# Designing a minibinder against proteasome subunit alpha type-5

The surface our binder covers on proteasome subunit alpha type-5 consists of a lysine-rich helix, a neighboring hydrophobic strand and a few loops. The binder, 69 residues long, lays its helix against the target's helix and pairs its second strand with the target's strand. Every structure and binding outcome here is computed, not measured.

Target sequence: MFLTRSEYDSSASYMLSDFGQISQPLCVSTSSSQKWGVNTFSPEGRLFQVEYAIEAIKLGSTAIGIQTSEGVCLAVEKRITSPLMEPSSIEKIVEIDAHIGCAMSGLIADAKTLIDKARVETQNHWFTYNETMTVESVTQAVSNLALQFGEEDADPGAMSRPFGVALLFGGVDEKGPQLFHMDPSGTFVQCDARAIGSASEGAQSSLQEVYHKSMTLKEAIKSSLIILKQVMEEKLNATNIEVFFCFIQIS

Starting binder: DDFDDLDDFELDKLFDKYLDKQLDKIFKEIKKAIKSGDSSSVVKYGNFLVYEFILTFDLDFDFDFDDLQ

Backbone model:
């Protein structure tokens, strides 16, 4: 069911290794699947869909978010998949509204659906309430769409399967600087510092060592870049990194 | 060729120093732009002003190991 199998057959060695190594006790899924013939109607079929969504994120670009009292930053690895592709055409951080950025890792097509939802919600909120939408409210709206996967009466743009992407929403609203993480299940949580993507485990460990409550935004940007340098396979340069940040100044 | 003899710890220290210099330049230019009124979008939330910058769409932010000299 997961797109990664059809996309990563013989040419993606790390993908093949992950799927081969992760073939857990398929006997649970096989026994149920062979009775039904349709994955979406059995609990074992839904388990494979969730597992494949999680694996897509493990194969995605690494991204880091850090919330400070001065602002928030998002930093992301840009992976060039074609020598003919311009690095600037690979967007892994997008602007949701003037005050909110989103970093993504995993299946970019799934991320686009969720980003489109977020942008519509911020505009509808402005039209309805004549105010900017909070980072938490944007994250909630995207989470609501993700929670509707597989439902017949789901809103337009809802997925028929768990989305294969992790998101970091970072921005500034009336509560100050905010950072939220949303996982493939649609669950979200506010974070001080969070990593997503293929090197998220190592990056998260490094974040736990360097993060402190008095961290400045400059220190946060610096730390995120140092951590990306440590976990990236290629040398860090201007074409394979993107950084977004917002900061505040008390009037 | 002194860089070829440096271990990973010493290279990390050089990178750290390089980042400090580059980020100091960037924030100095941002503060200068804010003073002159040439900054990016500014949004007011209660008692504070919000400044947003996107460096990946802004070519002012460049990291290159060859600049470590």
């Amino acid at each position: 069911m997961f797109l990664t199998r059809s996309e990563y057959d013989s040419s993606a060695s790390y993908m093949l290794s992950d799927f081969g190594q992760i073939s857990q006790p398929l006997c649970v899924s096989t026994s149920s699947s062979q009775k039904w013939g349709v994955n979406t109607f059995s609990p074992e079929g839904r388990l494979f869909q969730v597992e494949y969504a999680i694996e897509a994120i493990k194969l995605g670009s690494t991204a880091i978010g850090i919330q400070t009292s001065e602002g928030v930053c998002l930093a992301v690895e840009k992976r060039i998949t074609s020598p003919l592709m311009e690095p600037s055409s690979i967007e892994k951080i997008v602007e949701i509204d003037a005050h909110i950025g989103c970093a993504m890792s995993g299946l970019i097509a799934d991320a686009k659906t969720l980003i489109d939802k977020a942008r519509v919600e911020t505009q509808n909120h402005w039209f309805t309430y004549n105010e900017t939408m909070t980072v938490e409210s944007v994250t909630q709206a995207v989470s609501n769409l993700a929670l509707q996967f597989g439902e017949e009466d789901a809103d337009p743009g809802a997925m028929s399967r768990p989305f294969g992407v992790a998101l970091l929403f970072g921005g500034v609203d009336e509560k100050g600087p905010q950072l939220f993480h949303m996982d493939p299940s649609g669950t979200f949580v506010q974070c001080d510092a969070r990593a997503i993507g293929s090197a998220s485990e190592g990056a998260q460990s490094s974040l736990q060592e360097v993060y402190h409550k008095s961290m400045t935004l400059k220190e946060a940007i610096k730390s995120s870049l140092i951590i990306l340098k440590q976990v990236m396979e290629e040398k860090l340069n201007a074409t394979n990194i993107e950084v977004f940040f917002c900061f505040i100044q008390i009037s | 060729d002194d860089f070829d003899d440096l271990d990973d710890f010493e290279l990390d220290k050089l990178f750290d120093k390089y980042l400090d210099k580059q980020l100091d330049k960037i924030f100095k230019e941002i503060k200068k732009a804010i003073k002159s009124g040439d900054s990016s979008s500014v949004v007011k939330y209660g008692n504070f002003l919000v400044y947003e910058f996107i460096l990946t769409f802004d070519l002012d932010f460049d990291f290159d190991f060859d600049d470590l000299q």

All substitutions are in the binder, and each variant is compared with the baseline, the best design so far.

## 1. Phe48Leu + Ile54Met + Leu55Phe

The predicted effect is strongly negative, and no reliable pose emerges. All three original residues lie on the pairing strand: Phe48 against target Ile248 and Ile250, Ile54 against Glu95 and Phe244, and Leu55 against Val243 and Phe245. Reshaping them together may spoil the fit.

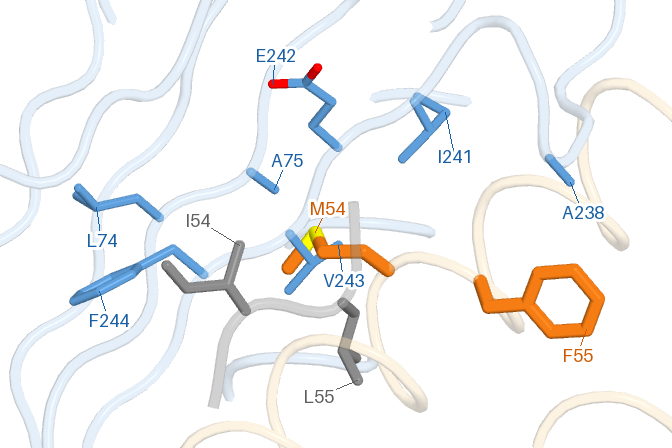
Ile54Met and Leu55Phe on the earlier pose near target Val243 and Phe244, with old side chains gray, new ones orange and target residues blue. Dashes in these pictures mark polar contacts in a single prediction; only those that persist from model to model count as bonds in the text.

## 2. Phe27Tyr + Phe53Tyr + Phe65Ser

This variant is expected to be a weaker binder, and its placement is uncertain. Helix residue Phe27 had nestled against target Leu217, Lys218, Ile221 and Phe245, where a hydroxyl might be hard to bury. Phe53 had touched target Phe245 and Phe247, while Phe65 had no steady partner.

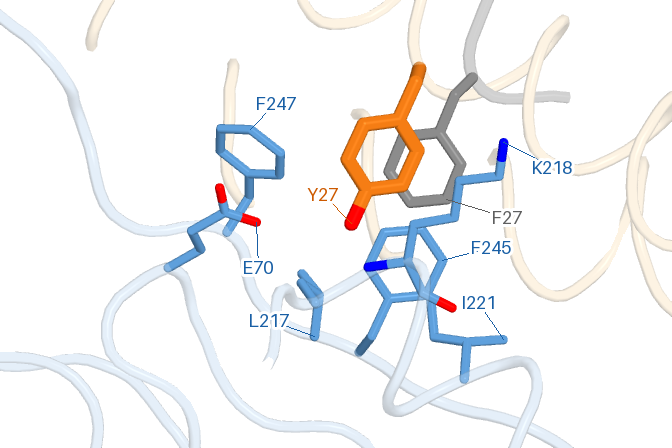
Phe27Tyr beside target Leu217, Ile221 and Phe245.

## 3. Ile30Leu + Asn47Ile + Tyr51His

These substitutions are computed to be very unfavorable, leaving no trustworthy pose. In the baseline, Ile30 meets target Phe245 and Phe247, Asn47 hydrogen-bonds to Ser251, and Tyr51 covers Phe247 and Gln249. Histidine's smaller, more polar ring may cover that patch poorly.

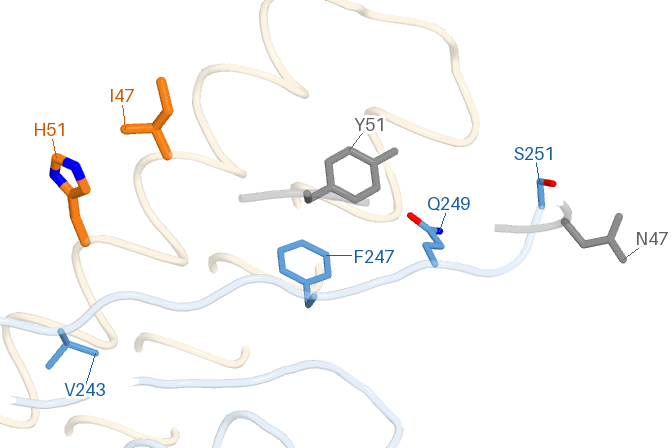
Tyr51His and Asn47Ile on the earlier pose, near target Phe247, Gln249 and Ser251.

## 4. Glu52Pro + Ile54Thr

The predicted effect is positive, and this becomes the baseline. Glu52, on the pairing strand, sat close to target Glu95. Proline removes that like charge and still touches target Ala98, while Thr54 only grazes the surface. Relief of repulsion is a plausible explanation, though the two changes are not separated.

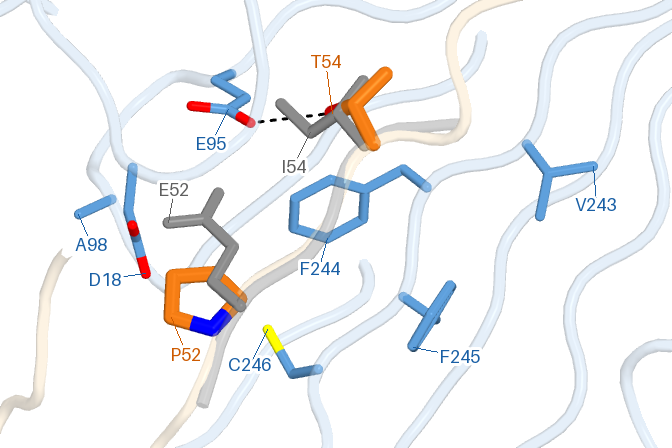
Glu52Pro and Ile54Thr near target Glu95, Ala98 and Phe244.

## 5. Asp24Ala + Ser40Tyr + Pro52Met

This combination is predicted to be very harmful, with no dependable pose. Alanine cannot keep Asp24's salt bridge to target Lys218, and methionine puts a long, flexible chain where proline met Ala98. Either could matter; Ser40 had no lasting contact.

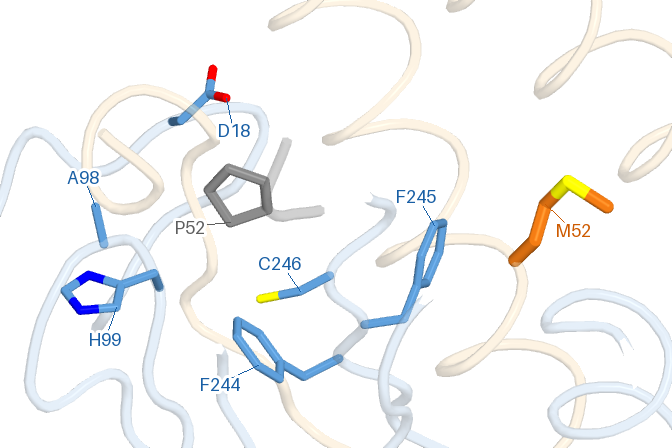
Pro52Met on the earlier pose, near target Ala98, Phe244 and Cys246.

## 6. Leu23Phe + Asp24Gln + Asp62Ser

We expect a weaker binder, and the model cannot place it confidently. Leu23 fitted among target Lys218, Ile221 and Lys222, where a ring may be too bulky. Position 24 again loses its charge, and loop residue Asp62, which touched target Ala238, shrinks.

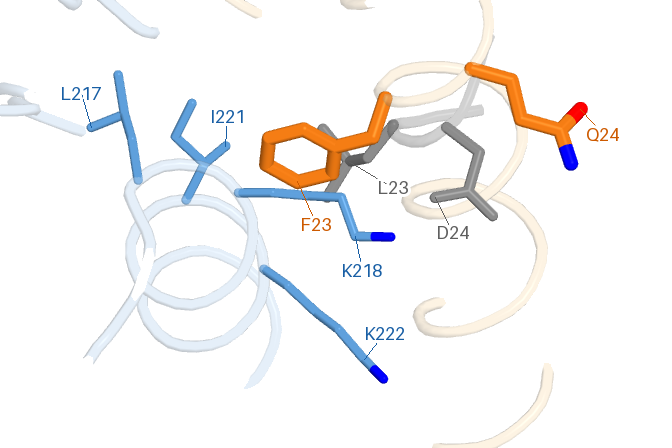
Leu23Phe and Asp24Gln on the earlier pose, beside target Lys218, Ile221 and Lys222.

## 7. Phe3Tyr + Ile30Leu + Leu55Gln

These changes are predicted to be harmless, but the baseline stays. Position 3 remains off the interface, and position 30 trades target Phe245 for Phe247. Gln55 loses leucine's packing yet keeps the backbone hydrogen bond to target Val243. Since leucine is tolerated at 30 here, suspicion in variant 3 shifts toward its companions.

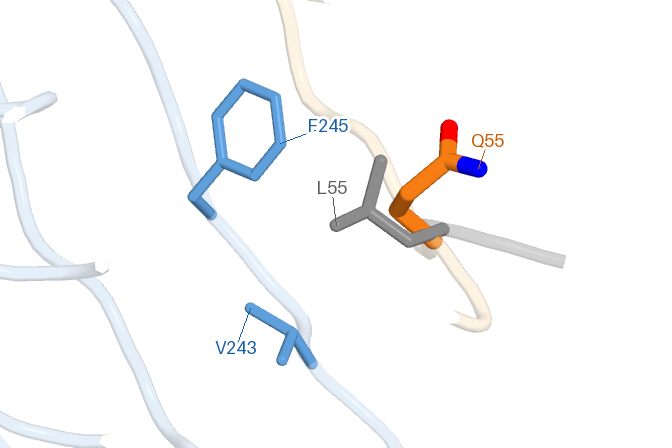
Leu55Gln beside target Val243 and Phe245.

## 8. Ser40Thr + Phe61Met + Asp62Asn

The computed effect is neutral, so nothing carries forward. These loop positions contributed only Phe61's glancing contact with target Leu236 and Asp62's contact with Ala238. Both disappear, suggesting that they matter little.

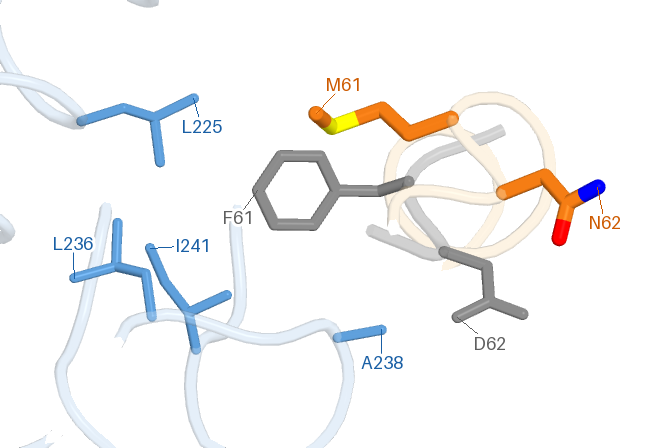
Phe61Met and Asp62Asn near target Leu236 and Ala238.

## 9. Asp16Glu + Phe53Tyr + Leu55Val

This variant is expected to be a stronger binder and becomes the baseline. The longer Glu16 keeps the salt bridge to target Lys222 and also reaches Ile226. Tyr53 preserves phenylalanine's contacts with target Phe245, while Val55 packs less but stays paired with Val243. Credit cannot be divided, although Phe53Tyr now looks an unlikely culprit in variant 2.

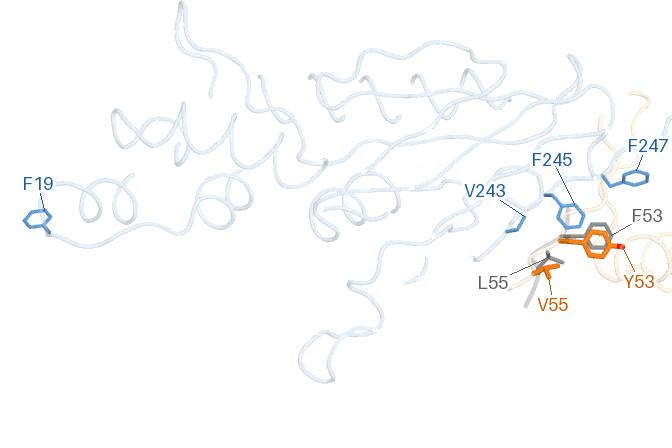
Phe53Tyr and Leu55Val near target Val243, Phe245 and Phe247.

## 10. Asn47Asp + Leu49Gly + Asp60Asn

The result is computed to be favorable, and all three carry forward. Asp47 and Gly49 keep backbone pairing with target Ser251 and Gln249, though each loses another contact with Ser251. Asn60 only brushes the target. Elsewhere, binder Phe27, Val42 and Val43 gain packing on target Phe245, Ala98 and Thr132, respectively, while Glu16 loses its salt bridge. The gain may come from the binder settling differently.

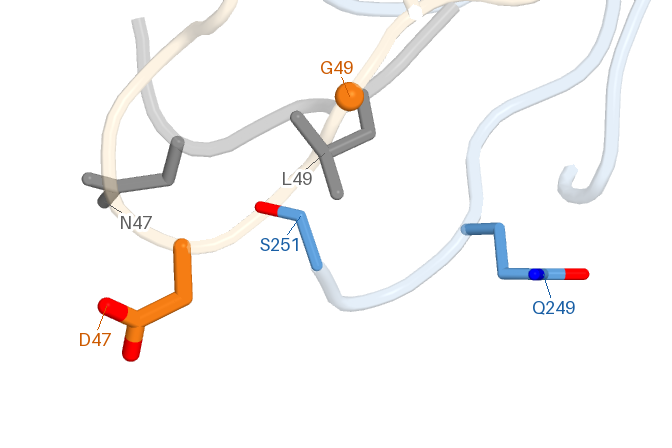
Leu49Gly and Asn47Asp beside target Gln249 and Ser251.

## 11. Lys44Glu + Gly49Glu + Pro52Lys

The prediction is essentially unchanged, and we keep the baseline. Lys52 forms a salt bridge with target Glu95 and retains the packing on Phe244 and Cys246 that proline has by now acquired. Glu49 keeps its backbone pairing, and position 44 loses a faint contact. An added salt bridge need not bring a net gain.

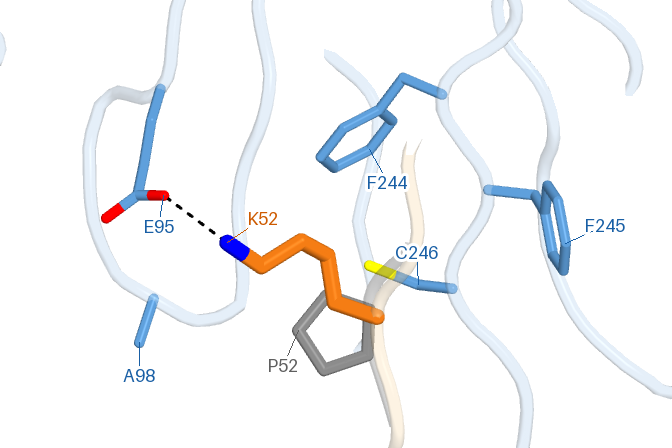
Pro52Lys with target Glu95, Phe244 and Cys246.

## 12. Phe15Trp + Tyr51His + Asp58Ala

The predicted effect is negative, and the binder adopts a different pose. Trp15 adds target Leu225 and Leu236 to phenylalanine's contacts with Ile226 and Lys229, and position 58 stays marginal. His51, however, leaves target Phe247 and Gln249 for Ala98. Both variants carrying Tyr51His fare badly, hinting that tyrosine helps align the strand.

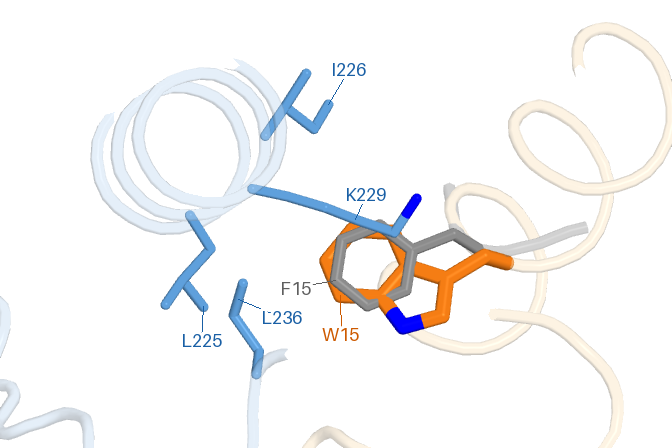
Phe15Trp among target Leu225, Ile226, Lys229 and Leu236.

## 13. Leu19Arg + Lys44Glu + Phe48Tyr

We expect a much weaker binder, with no convincing pose. Leu19 lay against target Lys222, Leu225 and Ile226, so arginine would bring positive charge to a greasy patch flanked by lysine. Tyr48 adds a hydroxyl near target Ile248 and Ile250. Lys44Glu, tolerated in variant 11, is less suspect.

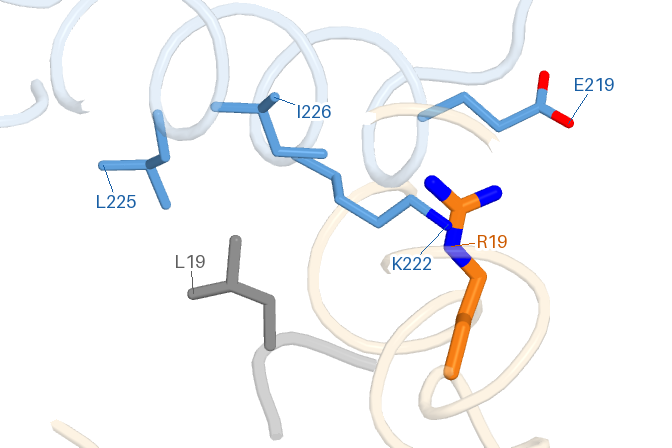
Leu19Arg on the earlier pose, facing target Lys222, Leu225 and Ile226.

## 14. Asp47Ser + Tyr53Arg + Leu59Met

This set is computed to be highly unfavorable, and the pose changes. Ser47 loses target Ser251, Arg53 pairs with Gln249 instead of Phe245, and Met59 leaves Lys229, Met232 and Ile241 for Val243. The strand has slipped out of register, perhaps because arginine poorly replaces a ring against two target phenylalanines.

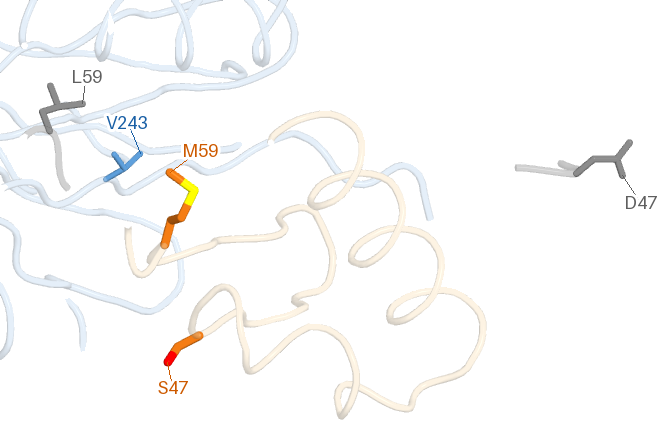
Leu59Met and Asp47Ser near target Val243, with the old binder laid onto the new pose.

## 15. Lys31Asn + Tyr45Glu

The pair is predicted to be very harmful, and the binder shifts. Helix residue Lys31 had hydrogen-bonded to target Gln249; asparagine touches Ile250 instead. On the first strand, Tyr45 had bonded to target Thr132 and rested on Asp173 and Glu174. Glutamate keeps none of this, possibly repelled by those acids.

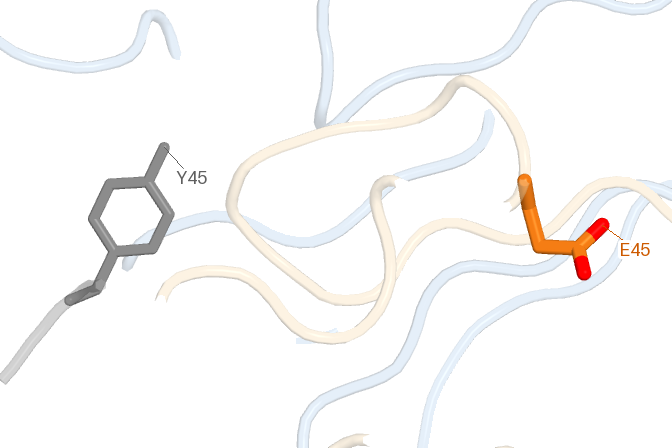
Tyr45Glu, with the old binder laid onto the new pose and no target residue close enough to draw.

## What this target wants

The best design is variant 10, which combines the substitutions of variants 4, 9 and 10. It is predicted to bind far better than the start, with a confidently modeled interface.

Final binder: DDFDDLDDFELDKLFEKYLDKQLDKIFKEIKKAIKSGDSSSVVKYGDFGVYPYTVTFDLNFDFDFDDLQ

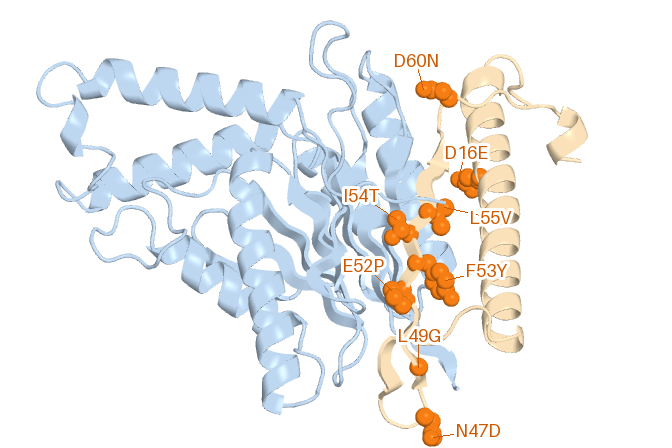
The final complex, with the target pale blue, the binder pale orange and changed side chains as orange spheres.

Because substitutions came in groups, individual preferences remain inferences. On the binder's helix, the predictions favor hydrophobic side chains at 15, 19, 23, 27 and 30, acids at 20 and 24 facing target Lys222 and Lys218, and Lys31 reaching target Gln249.

Along the pairing strand, they favor an unbroken run of backbone hydrogen bonds from target Ile241 to Ser251, with aromatic rings at binder positions 48, 51, 53 and 57, and Tyr45 and Leu59 on either side. Positions 49 and 55 accept varied side chains, and 52 takes proline or lysine.

The predictions argue against acids facing target Glu95, Asp173 or Glu174, arginine on the hydrophobic patches, histidine at binder position 51, and removing the charge at 24.